The target is a bacterial dinitrogenase iron-molybdenum cofactor biosynthesis domain-containing protein.

Target sequence: MKIGLLCDALGYKLMGAENAGHVKIYTIEDGALHEEEVKRIGDTGKLDVLIGKTMSESVVNSVDADIYLLSGADWVIKALEGYVMGTENMKKYRR

Starting nanobody, numbered sequentially along the chain: DVQLQESGGGSVQAGGSLTLSCTASGLTHNGYFLGWYRQAPGKERELIATIFPSGYLLYKDSVQGRFIITRDNTGDNTKSTVTLQMNRLKPEDTAVYYCNTLDSYTDEQTWGQGTRVTVSS

Backbone model:
Amino acid sequence: MKIGLLCDALGYKLMGAENAGHVKIYTIEDGALHEEEVKRIGDTGKLDVLIGKTMSESVVNSVDADIYLLSGADWVIKALEGYVMGTENMKKYRR
Amino acid sequence: DVQLQESGGGSVQAGGSLTLSCTASGLTHNGYFLGWYRQAPGKERELIATIFPSGYLLYKDSVQGRFIITRDNTGDNTKSTVTLQMNRLKPEDTAVYYCNTLDSYTDEQTWGQGTRVTVSS
Repeated sequence: MKIGLLCDALGYKLMGAENAGHVKIYTIEDGALHEEEVKRIGDTGKLDVLIGKTMSESVVNSVDADIYLLSGADWVIKALEGYVMGTENMKKYRR
Repeated sequence: DVQLQESGGGSVQAGGSLTLSCTASGLTHNGYFLGWYRQAPGKERELIATIFPSGYLLYKDSVQGRFIITRDNTGDNTKSTVTLQMNRLKPEDTAVYYCNTLDSYTDEQTWGQGTRVTVSS
């Protein structure tokens, strides 16, 4: 499973679509972190999930992924926990 | 304010073991992420192991089974000692290792000073 998070250039801060130039990508397989990468938006390849504080039509149209909003977190690792643990504070983006 | 004190780094031959320790003080609750990251020369800092506030453990797969993260909290949750037992070390494990805490309520993050680990082939 590939989980993408809109982020800063270093891949630490969770961002909204208006401010993000990059995506932090965690590849989780069998409960383990197989890979982590930071890629530019548009260079992510296929993602299963994309999470950001906000979204834009251009970002939504650039990926084939389930999309979630998490406005209450400033860090990608917190958003990762929220998704992996199934927290109810994530809002699914309706296309 | 959270303060971090790291120890345990050094040089070791491939196949050897090291234990990293990080004592976090000034904690105010039990809702912290506690983890270890590393940064090799010319590479980005990467997550090695973290303990989520829920108690769930996440490992990077290349260290799973070799590295063991554990925590030991004081009963009043003001201090936590986070330990990374590193076994069967490989030259590719050579990096500066950083202890990290993240307050899940306030989003405040604290980094350790960094602890150098060198693994010779």

All structures are models, and each verdict on whether a mutation strengthens, weakens or maintains binding comes from computation rather than measurement.

The first mutant is F33Y+F52L+D107M. In the starting nanobody, F33 of CDR1 rests against the target's I77, K78 and E81, and F52 of CDR2 against its E81 and M85. D107 of CDR3 hydrogen-bonds to target D74 and W75 and forms a salt bridge with K78, despite lying near D74's like charge. The combination is expected to hurt greatly. No reliable binding arrangement emerges, so the mutations cannot be judged separately, although removing both an aromatic ring and a salt bridge is plausibly costly.

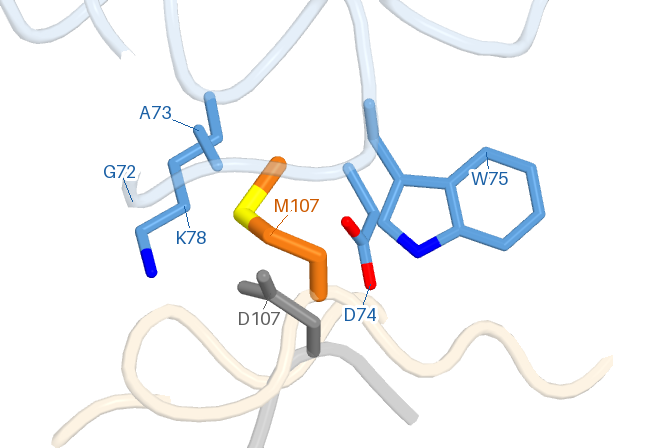
D107M, laid onto the earlier design's pose near target D74, W75 and K78, with the old side chain gray, the new one orange and target residues blue. The close-ups each come from a single predicted structure, whose polar contacts are dashed; the description keeps to bonds found in a majority of the models.

S54Y replaces a CDR2 serine that only grazes the target's E81 and M85. This mutant is inferior by the score. Its placement on the target is uncertain, but a large ring may be hard to accommodate where a serine sat.

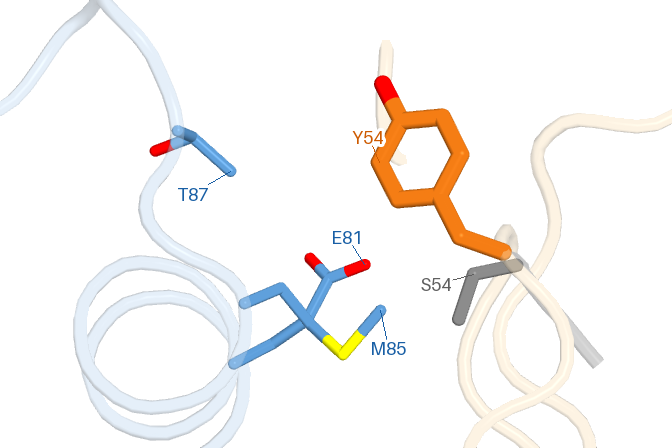
S54Y with target E81, M85 and T87.

Y56F removes the hydroxyl from a CDR2 tyrosine lying against the target's M85. The mutation is expected to help, and the mutant becomes the parent sequence. F56 keeps the methionine contact. A purely nonpolar ring probably suits this greasy neighbor better, since a hydroxyl pays a price for leaving water unless it finds a new partner.

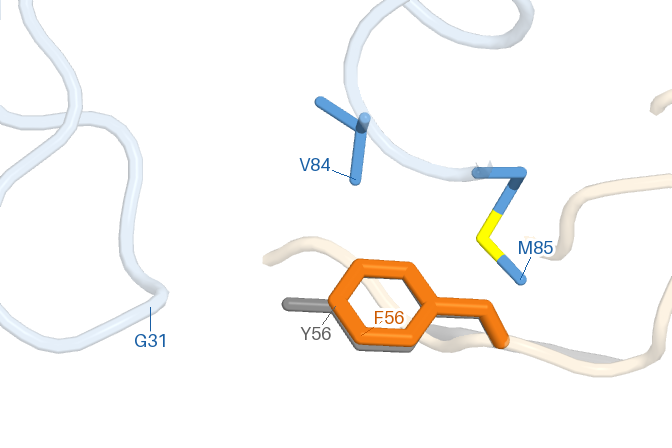
Y56F with target G31, V84 and M85.

In CDR3, S104K alters a serine that makes a backbone hydrogen bond with the target's K78. The score is essentially unchanged, and the parent sequence is retained. K104 preserves that bond and adds a salt bridge to target E81, while the binder's F33 loses contact with target I77. The gain and loss may cancel.

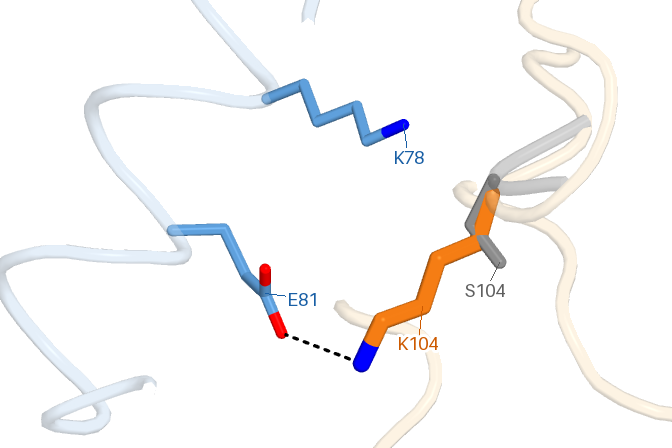
S104K with target K78 and E81.

L102I swaps a CDR3 leucine, which leans on the target's W75, for its isomer. The swap is expected to hurt. Isoleucine still meets W75, so the contacts offer no explanation for the decline.

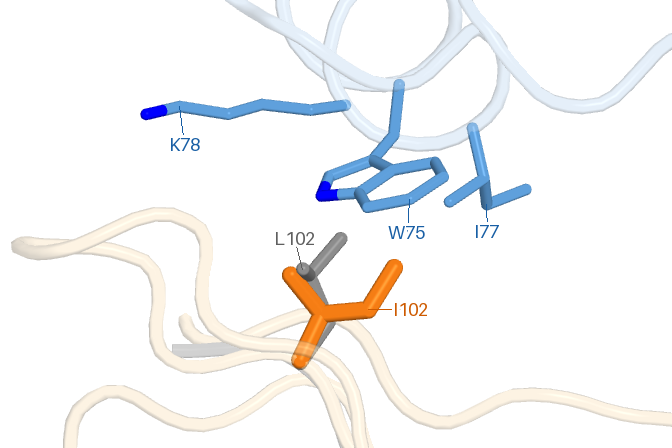
L102I with target W75, I77 and K78.

F33Y+L102I+S104D changes the ring that covers target I77, K78 and E81, the leucine beside target W75, and the serine bonded to target K78. Superior by the score, this mutant becomes the parent sequence. Y33 keeps the ring's contacts and hydrogen-bonds to E81, I102 stays against W75, and D104 forms a salt bridge with K78. Elsewhere, the binder's S54 gains hydrogen bonds to target E81, its F52 trades target M85 for I77, and its D107 loses hydrogen bonds to target D74 and W75. Better pairing with the charged face of the target helix may explain the gain, but no single mutation can be credited. L102I, unfavorable alone, is carried forward with the others.

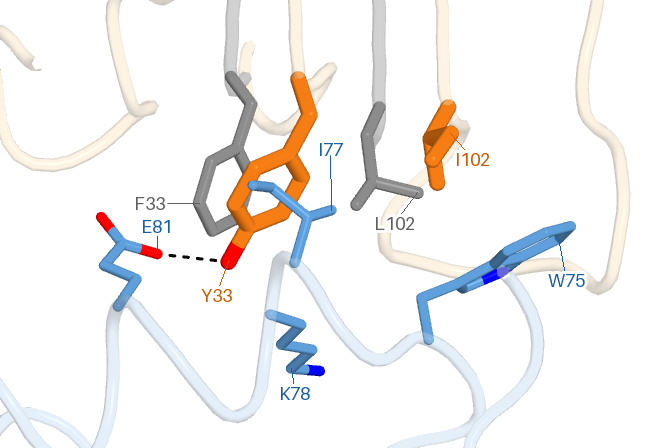
F33Y and L102I with target W75, I77, K78 and E81.

S54K replaces the serine that now hydrogen-bonds to the target's E81. By the score, the mutant is far inferior. Lysine might seem a natural partner for glutamate, but K54 merely brushes target E81 and M85, and the hydrogen bonds disappear. The position appears to need a short side chain that places its polar group close by.

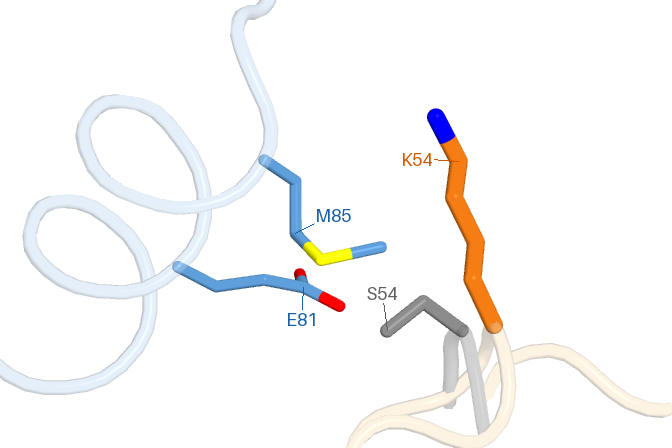
S54K with target E81 and M85.

F52Y adds a hydroxyl to the ring lying against the target's I77 and E81. This small addition is expected to hurt severely. Y52 retains only E81, the binder's Y33 also loses I77, and its L58 loses target I28. The ring probably occupies a snug, largely nonpolar space, where an extra oxygen unsettles the neighboring contacts.

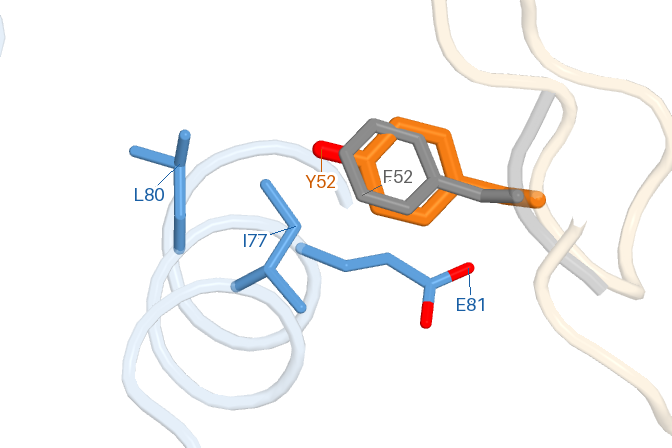
F52Y with target I77, L80 and E81.

Y33F+F52L+F56Y alters three aromatic residues: Y33 on target I77, K78 and E81, F52 on I77 and E81, and F56 on V84 and M85. The result is much inferior by the score, and the complex cannot be modelled with confidence. Two of the mutations restore starting residues, which casts suspicion on F52L without isolating its effect.

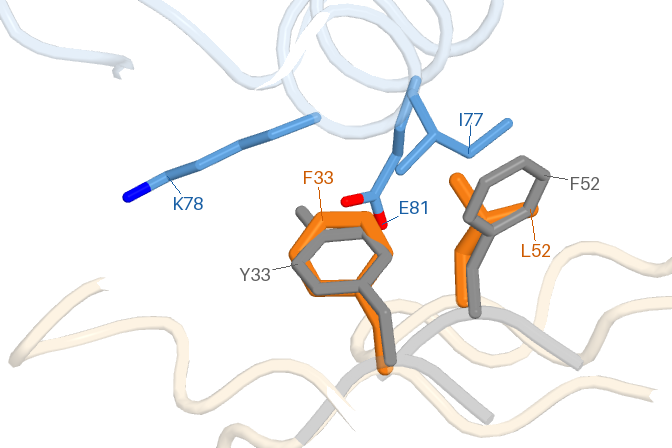
Y33F and F52L with target I77, K78 and E81.

Y33Q substitutes a flexible amide for the tyrosine that spans target I77, K78 and E81 and hydrogen-bonds to the last. It is expected to hurt substantially. Q33 reaches only I77. Glutamine can form hydrogen bonds, but it apparently cannot replace the broad surface that a ring presents to the helix.

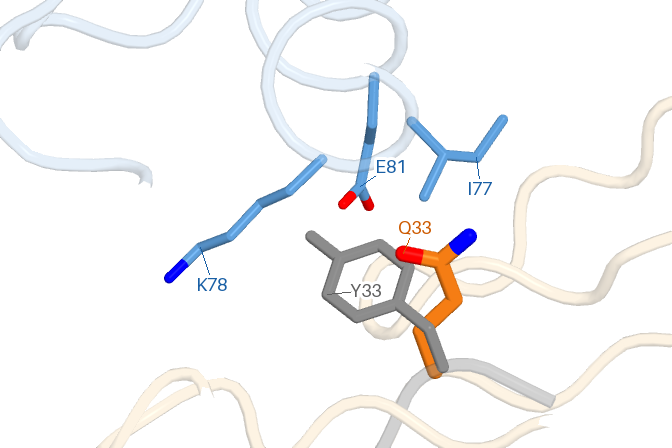
Y33Q with target I77, K78 and E81.

Y33N puts a shorter amide in place of the same tyrosine, with its three contacts on the target helix. This mutant is far inferior by the score. N33 makes no lasting contact with the target, and the binder's S54 loses its backbone hydrogen bond to target E81. New bonds from the binder's CDR3 do not compensate, which suggests that the ring matters more than they do.

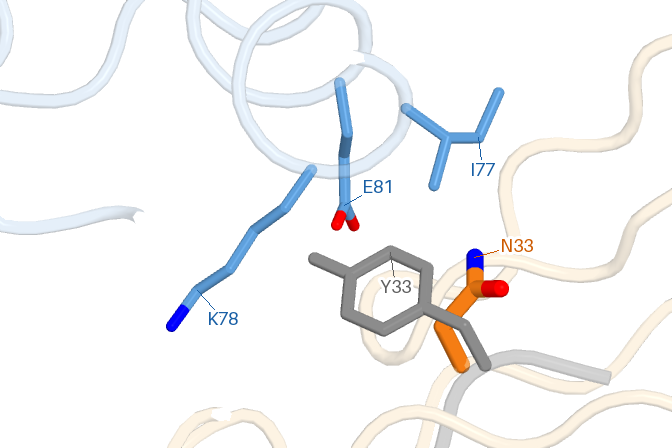
Y33N with target I77, K78 and E81.

F52L+I102L+D104S changes the ring against target I77 and E81, the isoleucine against W75, and the aspartate paired with K78. Together the mutations are expected to hurt badly. L52 keeps only E81, L102 makes just glancing contact with W75 and I77, and S104 has a backbone hydrogen bond in place of the salt bridge. The nanobody also shifts, and its framework L47 loses target L33 and E36. Every mutant containing F52L has fared poorly, consistent with a need for the ring, though each carries other mutations too.

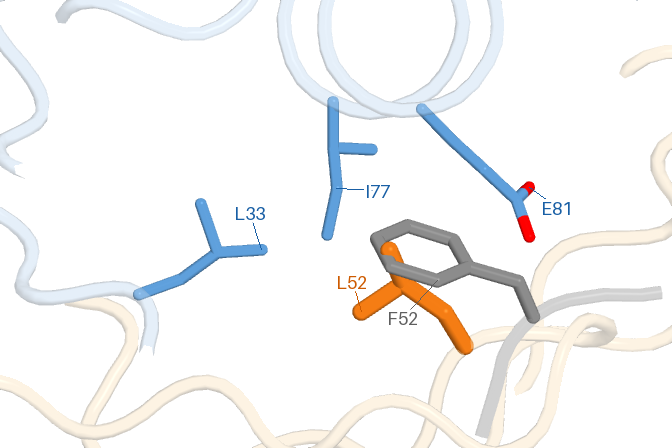
F52L with target L33, I77 and E81.

Y33F+S54T+Y59F modifies both binder residues that hydrogen-bond to target E81, along with a CDR2 tyrosine whose backbone pairs with that of target L33. The score rates this mutant far inferior. F59 preserves the backbone pairing, but F33 lacks the hydroxyl and loses target I77, while T54 only skims E81 and M85. Leaving E81 without these hydrogen bonds, and near the binder's acidic D104, is a plausible cause, though the three effects are not separated.

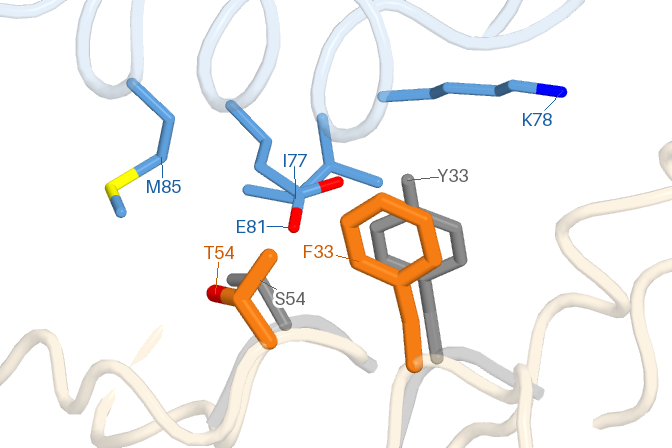
Y33F and S54T with target I77, K78, E81 and M85.

P53S replaces a CDR2 proline at the fringe of the target's E81. The mutation is expected to help, and this mutant takes over as the parent sequence. S53 is just as peripheral. The binder's I102 gains contact with target K78 and its D107 regains a hydrogen bond to target W75, while its Y33 loses E81. These mixed changes do not clearly explain the gain; releasing proline's backbone constraint may let the loop settle more comfortably.

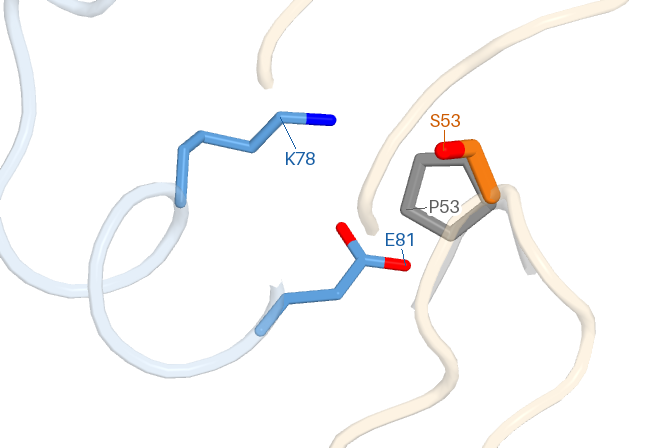
P53S with target K78 and E81.

Y59M changes the tyrosine whose backbone bonds to the target's L33. It is expected to make little difference and is not kept. M59 makes the same bond, as F59 did, probably because an interaction between main chains depends little on the side chain.

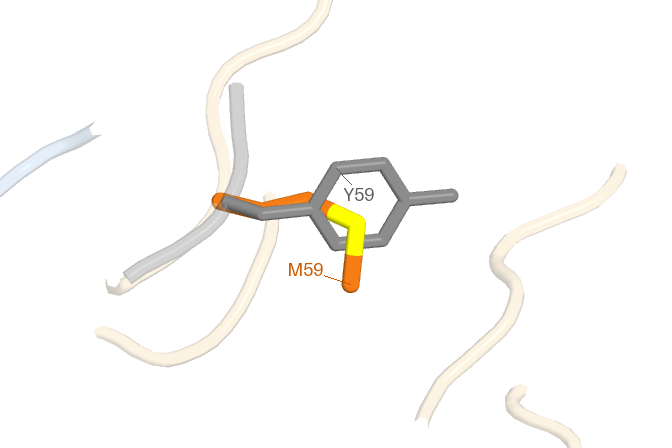
Y59M, with no target residue near enough to be drawn.

F56N exchanges the ring resting on the target's V84 and M85 for a small amide. The mutant proves inferior by the score. N56 holds on to M85 but loses V84. Since phenylalanine also surpasses tyrosine here, this patch seems to favor a large, wholly nonpolar partner.

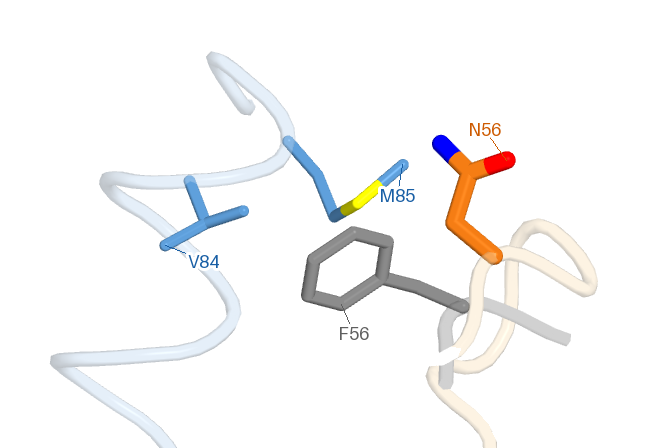
F56N with target V84 and M85.

Y33T replaces a tyrosine whose remaining steady contact is with the target's I77. The mutation is expected to hurt a great deal. T33 hydrogen-bonds to target K78 but gives up I77. As with glutamine and asparagine, a smaller polar side chain seems a poor substitute for the aromatic surface.

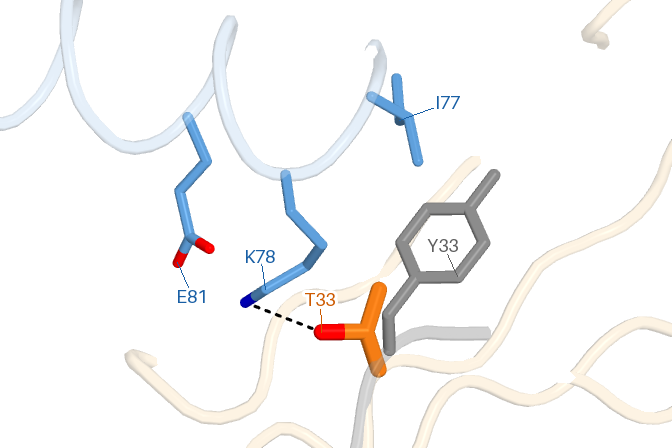
Y33T with target I77, K78 and E81.

Y33F+L58F+D104E alters the tyrosine on target I77, a CDR2 leucine nestled against target I28, A32 and L33, and the aspartate paired with target K78. By the score, it is inferior to the parent sequence. Yet F33 keeps I77, F58 keeps its neighbors and adds target L80, and E104 keeps the salt bridge. The binder's D61 comes near the like-charged target E29, which may cost something, but the contacts do not single out a cause.

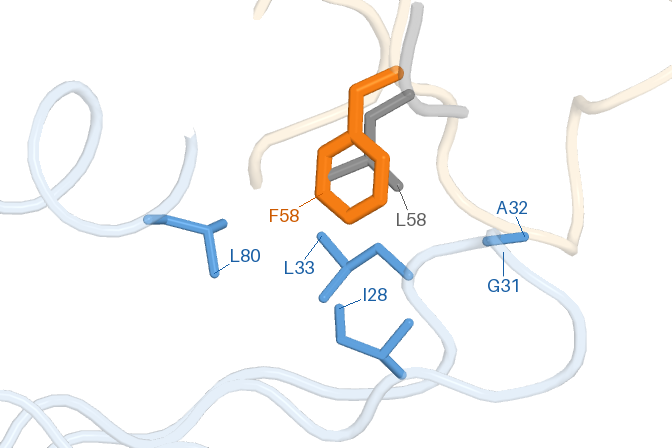
L58F with target I28, G31, A32, L33 and L80.

L58I moves the branch point of the leucine that fits against target I28, A32 and L33. This is expected to hurt. I58 makes only slight contact with target L33 and L80. Both residues are equally hydrophobic, so leucine's shape is probably what suits this site.

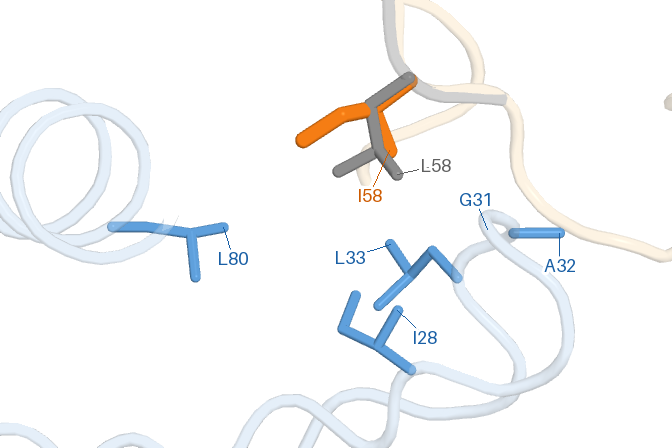
L58I with target I28, G31, A32, L33 and L80.

The best design overall is the P53S mutant, which carries F33Y+P53S+Y56F+L102I+S104D relative to the start. It is far superior to the starting nanobody by the score, and its interface is predicted with confidence.

Final sequence: DVQLQESGGGSVQAGGSLTLSCTASGLTHNGYYLGWYRQAPGKERELIATIFSSGFLLYKDSVQGRFIITRDNTGDNTKSTVTLQMNRLKPEDTAVYYCNTIDDYTDEQTWGQGTRVTVSS

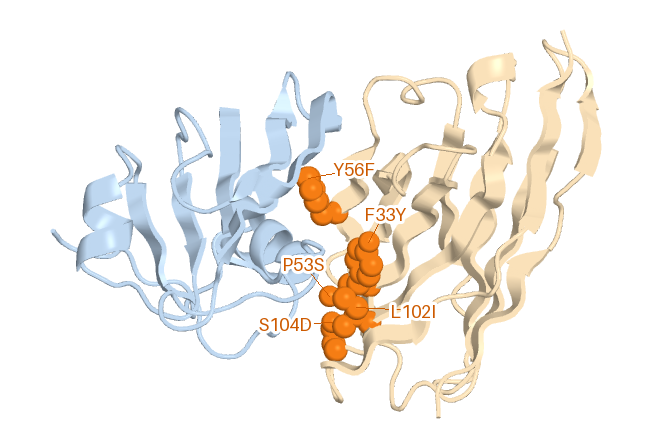
The final complex, with the target pale blue, the binder pale orange and side chains that differ from the start as orange spheres.

The predictions favor a binder that covers the target's I77–M85 helix with aromatic rings: tyrosine at 33 against I77, phenylalanine at 52 against I77 and E81, and phenylalanine at 56 against V84 and M85. Beside them, they favor a small serine at 54 to hydrogen-bond with target E81, and serine over proline at 53. D104, paired with target K78, and I102, against target W75 and K78, are supported only as part of a combination with Y33.

Along the target's strands, leucine is preferred at binder position 58, while the backbones of binder residues 47, 59 and 61 provide hydrogen bonds, leaving some freedom in the side chain at 59. The binder's D107 and Q109 engage the target loop around W75, and its W111 meets target Y12, though none was tested alone. The predictions argue against smaller polar residues at 33, polar groups at 52 or 56, long or bulky side chains at 54, and isoleucine at 58.